# Fitting a nanobody to the helices of FbpA

The starting design is a 123-residue nanobody that sits against the helices of Fur-regulated basic protein FbpA, from Bacillales.

Target sequence: MGILYESVIQQKRNILIKRLAELKISKAQSGKSIHECDYEELKYELVLASFREIDSEAAENIWY

Starting nanobody: QVQLQESGGGLVQAGGSLRLSCTASGRTDNVVFEGWFRQAPGKDREFVAAIDESGRTRDNAGSVKGRFTISRDNAKNTVYLQMNSLKPEDTAVYYCAALQLYWSGDLLLTKYWGQGTQVTVSS

This is the structural model for those sequences.
């Protein structure tokens, strides 16, 4: 149970880091590497990136 | 699953103040971001301000320069945008936005937008 729980947390961090890297994001707003960020920091960075991607790419989202 | 309802828009003279509200309803668990975007005629939608589930805030310092303050009342599921020292260039439709983040094997992200509320700042 504890080993599985720690594995789940590491998996979540790894997924967030992968998603941020796919968006060409290697550093947090603070300048800290995404590999040094904790789960909450990574989550925040992905949130910002998700909205920034919509504003820059999805024309249909702009002209509802 | 989340509904966002904006209110508080209207006409205001330059230098004035206005407070926008965004009330969330439905399944609001796992909302990790609530914020405001705006779109002026002929321009792209731009970020204004946001608050996360821990209460940390951000704003677009380049455009709002600390004139806007975002806050949240968790008891009412409502986020406020206090807009001060308004300028004609703040004229836009203001949209509330939220992001839900679920873990269901993989990461699921769902973005929600309100209908928008008009803010018009006269010179």
């Amino acid at each position: 149970m504890g080993i599985l729980y720690e594995s789940v947390i590491q998996q979540k961090r790894n997924i967030l880091i992968k998603r941020l890297a796919e968006l060409k994001i290697s550093k947090a707003q603070s300048g800290k590497s995404i590999h040094e960020c904790d789960y909450e920091e990574l989550k925040y960075e992905l949130v910002l990136a998700s909205f920034r991607e919509i504003d820059s790419e999805a024309a249909e989202n702009i002209w509802y | 699953q989340v509904q966002l309802q904006e209110s508080g828009g209207g006409l205001v003279q330059a230098g004035g103040s206005l407070r926008l509200s965004c009330t969330a309803s439905g399944r609001t668990d796992n909302v990790v971001f609530e914020g405001w975007f705006r779109q002026a005629p002929g321009k792209d939608r731009e970020f204004v301000a946001a608050i996360d589930e821990s209460g940390r805030t951000r704003d677009n310092a380049g455009s709002v320069k600390g004139r806007f303050t975002i806050s949240r009342d968790n008891a009412k599921n409502t986020v406020y945008l206090q807009m001060n020292s308004l300028k004609p260039e703040d004229t836009a439709v203001y949209y509330c936005a939220a992001l839900q983040l679920y873990w269901s094997g993989d990461l699921l992200l769902t973005k929600y937008w309100g209908q928008g509320t008009q803010v018009t700042v006269s010179s």

Numbering runs sequentially along each chain, not by an antibody scheme. The binder uses its three variable loops, the CDRs, and part of its framework. Its Phe33, Phe37, Ala97, Leu99, Lys111 and Trp113 gather around target Phe51. In CDR3, Trp103 lies against target Lys12, Ile15 and Leu16 and hydrogen-bonds to Tyr39. Binder Glu53 and Asp106 form salt bridges with target Lys43 and Arg19, respectively.

All structures and binding changes here come from prediction, not experiment. Each round modifies the working design, meaning the best one so far.

## 1. What does F33R/D52N do?

Result: The modelled interaction gets weaker.

In CDR1, Phe33 covers target Val47 and Phe51, while CDR2's Asp52 has no stable contact. The variant cannot be placed reliably, but arginine's charge plausibly suits that greasy patch poorly. The starting design stays.

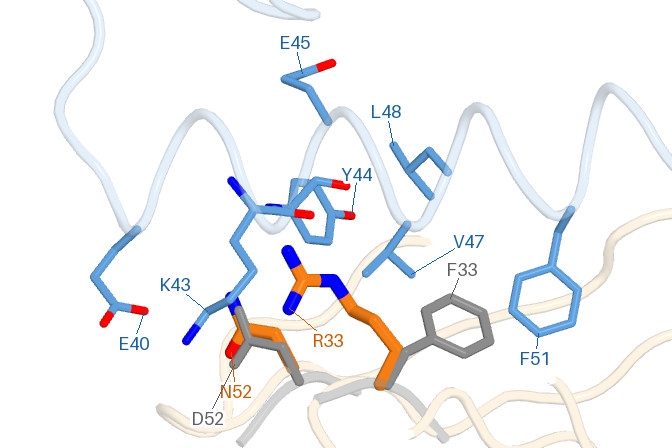
F33R/D52N overlaid on the earlier pose, with old side chains gray, new ones orange and target residues, including Tyr44, Val47 and Phe51, blue. Throughout, dashed lines are the polar contacts of just the one model drawn; some don't hold up in repeat predictions, and the text doesn't count them.

## 2. How does F33S/K111V fare?

Result: The modelled interaction is about as strong as before, and neither substitution is kept.

The small Ser33 retains target Phe51 but loses Val47, and Val111 in CDR3 retains target Ile54 but loses Phe51. The binder shifts, bringing its Ala50 onto Phe51 and replacing Arg58 with Arg56 against target Tyr44. Gains and losses may simply cancel.

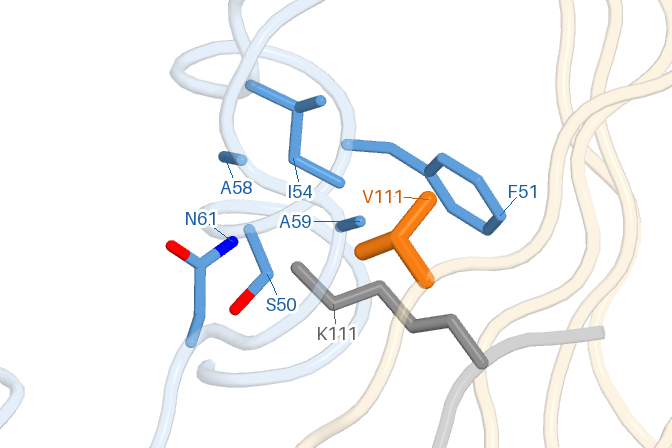
K111V with target Ser50, Phe51 and Ile54.

## 3. What happens with F33K/W103Y/L109T?

Result: The modelled interaction weakens, so the set is dropped.

Lysine brings charge to the binder position facing target Val47 and Phe51. In CDR3, tyrosine shrinks the ring beside target Ile15, and polar threonine replaces the leucine on target Leu46. With no dependable pose, the blame cannot be divided.

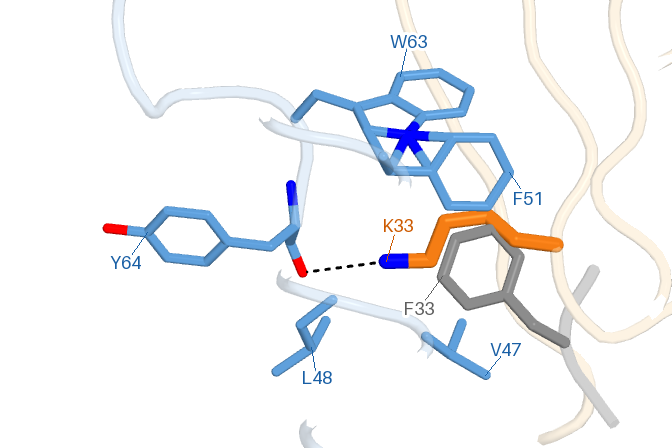
F33K with target Val47, Leu48 and Phe51.

## 4. What comes of L101K/W103F?

Result: This pair gives a weaker modelled interaction and is set aside.

Binder Leu101 rests against target Lys43, so a lysine here could bring two positive charges together. Phenylalanine, meanwhile, cannot make Trp103's hydrogen bond to target Tyr39. The variant's placement is too uncertain to confirm either explanation.

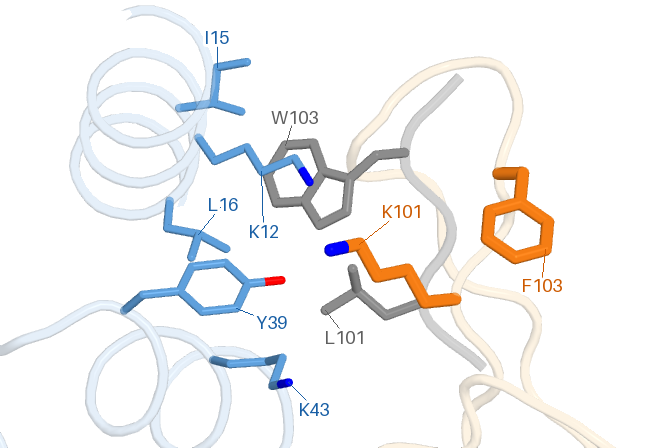
L101K/W103F overlaid on the earlier pose, with target Lys12, Ile15, Tyr39 and Lys43.

## 5. Does L101D/D106Y make a difference?

Result: The modelled interaction becomes weaker, and the working design stands.

An aspartate at binder position 101 could in principle pair with target Lys43, but it gives up leucine's nonpolar surface. Tyrosine at 106 removes the charge that bridges to target Arg19. Either loss could matter, though no reliable pose emerges.

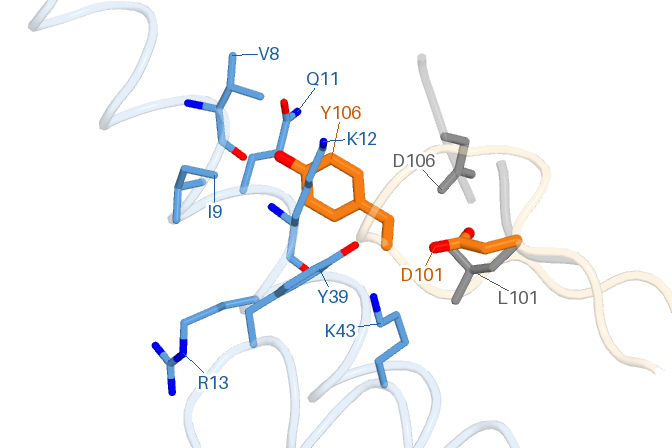
L101D/D106Y overlaid on the earlier pose, with target Lys12, Arg13, Tyr39 and Lys43.

## 6. What is the effect of E53Y/W103A/L109Y?

Result: The modelled interaction loses strength, and nothing is carried forward.

The binder gives up Glu53, which pairs with target Lys43 despite lying near the like-charged Glu40. It also loses the ring covering target Ile15 and Leu16 and adds bulk beside target Leu46. The new contacts are unresolved, leaving all three substitutions suspect.

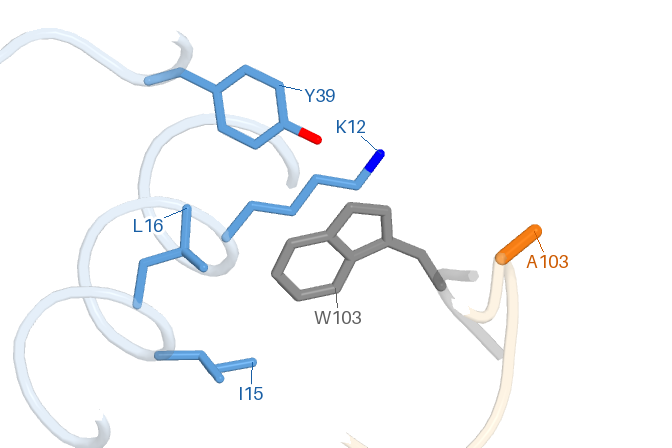
W103A overlaid on the earlier pose, with target Lys12, Ile15, Leu16 and Tyr39.

## 7. Where does F33G/L101M lead?

Result: The modelled interaction gets stronger, and this becomes the working design.

Gly33 only grazes target Val47 and Phe51, while Met101 preserves leucine's contact with target Lys43. Binder Val32, Ala50 and Asp52 now meet target Val47, Phe51 and Tyr44, respectively, although Arg58 and Trp113 lose some packing. Removing the ring may let neighbouring residues settle closer, but methionine could contribute too.

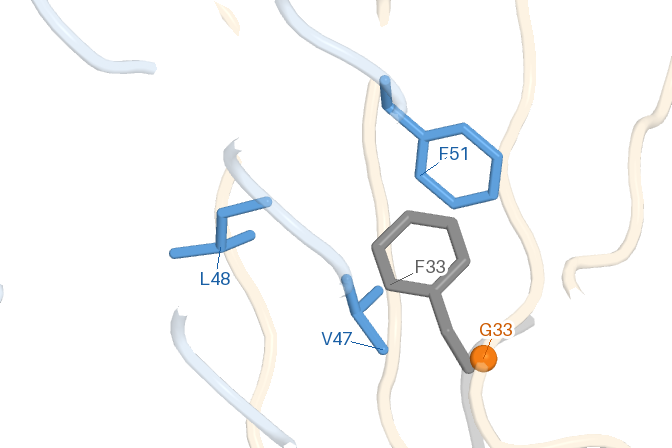
F33G with target Val47, Leu48 and Phe51.

## 8. How does G33W/T57W compare?

Result: The modelled interaction is much weaker, and the pair is discarded.

Both positions go from glancing contact to real packing: Trp33 against target Tyr44, Val47 and Phe51, and CDR2's Trp57 against Tyr44, with a hydrogen bond. Yet the pose shifts, binder Asp52 leaves Tyr44, and Glu53 loses its salt bridge to target Lys43. The large rings seem to make their contacts at the expense of the surrounding fit.

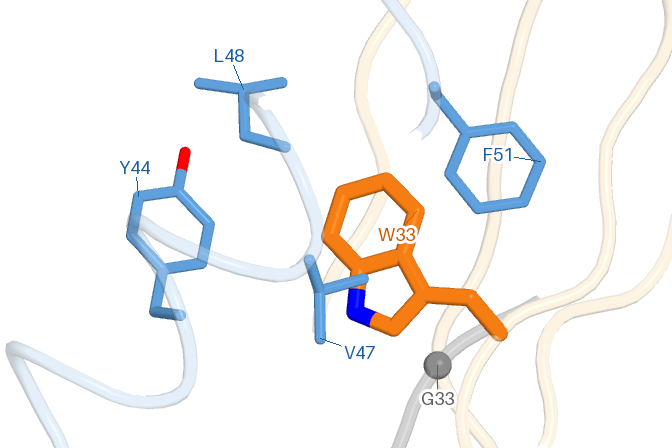
G33W with target Tyr44, Val47, Leu48 and Phe51.

## 9. What does V32L/R58L/M101Q change?

Result: These substitutions weaken the modelled interaction and are not kept.

In CDR1, Leu32 adds target Lys43 and Leu46 to valine's contact with Val47. In CDR2, Leu58 stays on target Leu48 and trades arginine's hydrogen bond to Gln29 for contact with Trp63. Gln101 lets go of Lys43, and binder Trp103 loses its bond to target Tyr39. The added packing apparently fails to cover these losses.

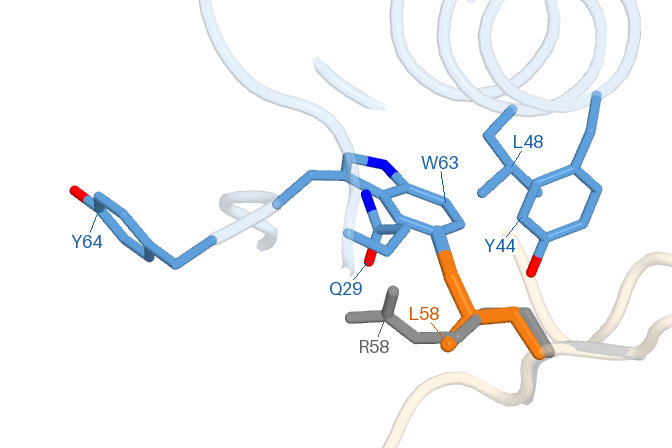
R58L with target Gln29, Leu48 and Trp63.

## 10. What follows from R56G/L109H?

Result: The modelled interaction weakens sharply, leaving the working design as it is.

In CDR2, Arg56 lies against target Tyr44 and hydrogen-bonds to the backbone of Glu40, whereas glycine has no side chain to offer. Histidine at 109 is a more polar partner than leucine for target Leu46. Both are plausible costs, but the variant has no trustworthy pose.

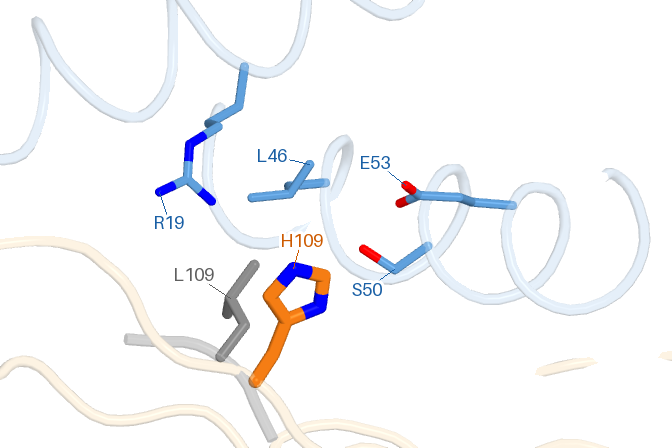
L109H with target Arg19, Leu46 and Ser50.

## 11. How does R58S/S104E play out?

Result: The modelled interaction is essentially unchanged, and the pair is not adopted.

Ser58 gives up arginine's bond to target Gln29 and only brushes Leu48. Position 104 in CDR3 has no lasting contact before or after. Binder Trp103 also loses its bond to target Tyr39, which suggests that neither hydrogen bond is essential.

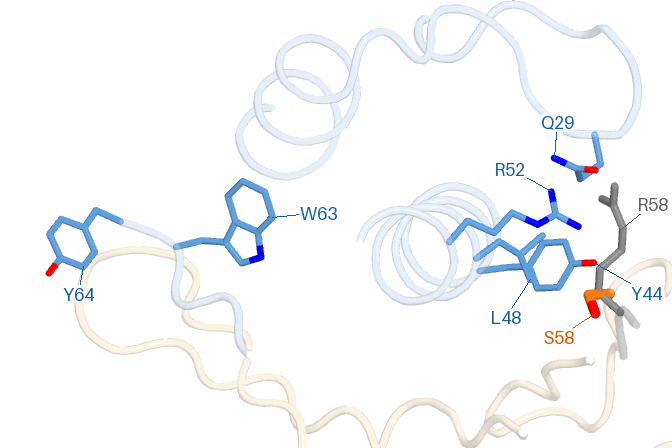
R58S with target Gln29, Tyr44, Leu48 and Arg52.

## 12. What about W103D/L109V?

Result: The modelled interaction comes out weaker, so both are dropped.

Asp103 forms a salt bridge with target Lys12 in place of tryptophan's broad contact with Lys12, Ile15, Leu16 and Tyr39. Val109 still meets target Leu46, and binder Leu107 picks up Lys12 and Ile15. An exposed charge pair is probably a poor exchange for the ring's coverage.

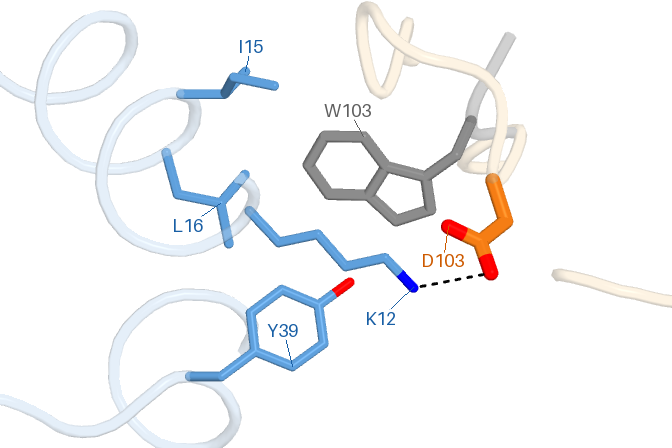
W103D with target Lys12, Ile15, Leu16 and Tyr39.

## 13. What does T57S/D59N do?

Result: The modelled interaction strengthens, and both CDR2 substitutions join the working design.

Ser57 rests against target Tyr44, which threonine only skims. Where Asp59 has no steady partner, Asn59 hydrogen-bonds to Tyr44 and nestles among target Tyr44, Leu48 and Tyr64. Framework Phe47 gains target Asp55 and Trp63, while binder Arg56 and Arg58 shed contacts. A neutral amide is easier to bury than a charged carboxylate, which may help explain the pair's effect.

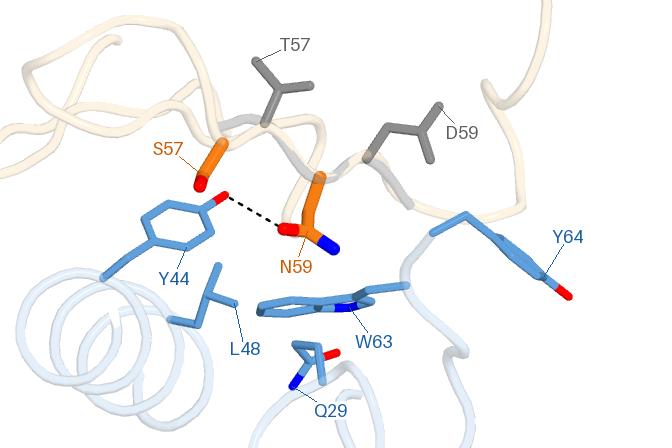
T57S/D59N, with the old binder overlaid on the new pose, beside target Tyr44, Leu48 and Tyr64.

## 14. How does G33A/R58T fare?

Result: The modelled interaction becomes far weaker, and the variant is set aside.

Position 58 stays marginal with either side chain. Ala33 presses on target Phe51 more than glycine does, while binder Phe37 loses target Ile54 and Phe47 trades target Asp55 and Trp63 for Arg52. In this arrangement, even an added methyl group may disturb the framework's seating, though it is not tested alone.

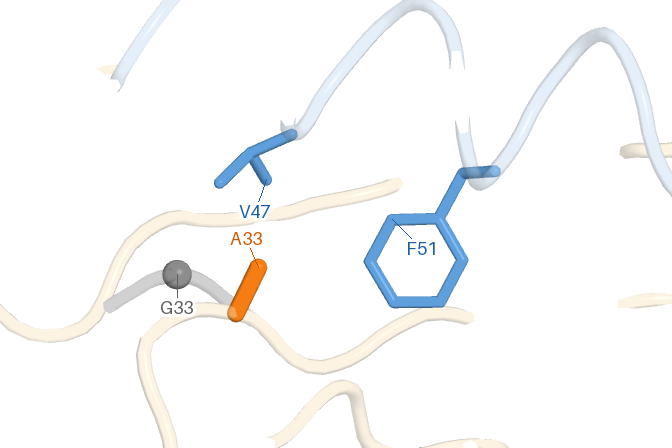
G33A with target Val47 and Phe51.

## 15. What happens with E34N/R58T/W103F?

Result: The modelled interaction grows stronger, and all three are carried forward.

CDR1 position 34 and CDR2 position 58 remain on the fringe. Phe103 keeps target Lys12 and Ile15 but gives up Leu16 and Tyr39. Elsewhere, binder Val32, Arg45 and Ala50 gain contacts with target Lys43, Ser56 and Tyr44, respectively. The substituted residues' own contacts do not explain the gain. Still, tolerance of R58T and W103F here casts suspicion on G33A in round 14 and L101K in round 4.

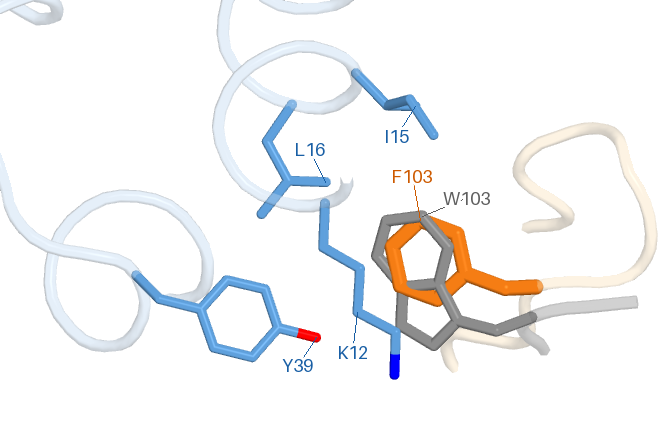
W103F with target Lys12, Ile15, Leu16 and Tyr39.

## 16. What comes of N34A/G35S?

Result: This CDR1 pair makes the modelled interaction much weaker and is not kept.

Ala34 loses asparagine's faint contact with target Phe51, while Ser35 leans on that ring, which glycine hardly reaches. Binder Val32, Phe37 and Asp44 lose target Lys43, Ile54 and Ser56, respectively. As in round 14, filling space beside Phe51 may unseat other parts of the interface.

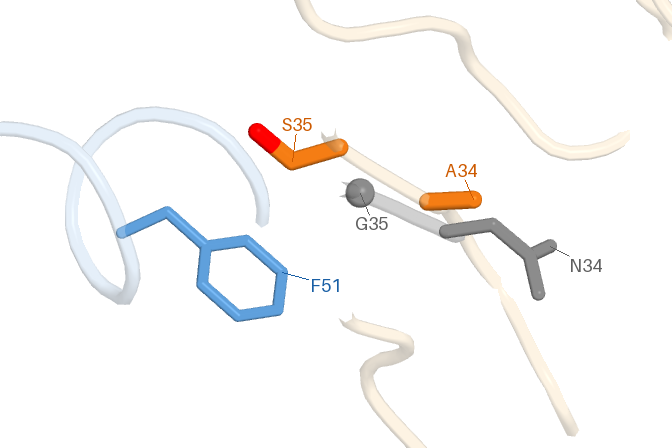
N34A/G35S with target Phe51.

## The resulting design

The best design comes from round 15 and carries F33G/E34N/T57S/R58T/D59N/L101M/W103F. Its modelled interaction is far stronger than the starting design's, and the interface is predicted with moderate confidence.

Final nanobody: QVQLQESGGGLVQAGGSLRLSCTASGRTDNVVGNGWFRQAPGKDREFVAAIDESGRSTNNAGSVKGRFTISRDNAKNTVYLQMNSLKPEDTAVYYCAALQMYFSGDLLLTKYWGQGTQVTVSS

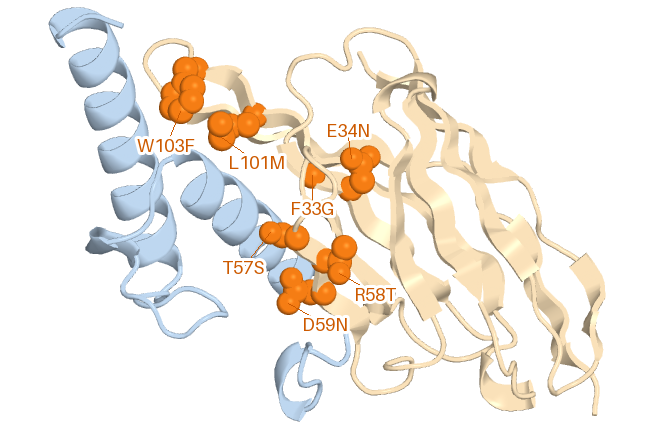
The whole final complex, with the target pale blue, the binder pale orange and side chains that differ from the start as orange spheres.

## What FbpA wants from a binder

Every round combines substitutions, so preferences at single positions are inferences.

The predictions favor hydrophobic cover over target Val47, Phe51 and Ile54, supplied by binder Val32, Phe37, Phe47, Ala50, Ala97, Leu99 and Trp113, with glycines at 33 and 35 leaving room. Around target Tyr44 they favor compact, neutral polar residues, as in binder Ser57 and Asn59. Binder Glu53 keeps its salt bridge to target Lys43, and the framework makes backbone hydrogen bonds to target Ser56, Ile62 and Tyr64.

In CDR3, they favor a nonpolar chain at 101 against target Leu16 and Lys43, an aromatic ring at 103 against Lys12 and Ile15, and leucines at 107 and 109 beside Arg19 and Leu46.

The binder changes they argue against are positive charge at 33, charged or polar residues at 101, loss of the ring at 103, and added bulk beside target Phe51, where a new local contact can accompany a much weaker predicted interaction.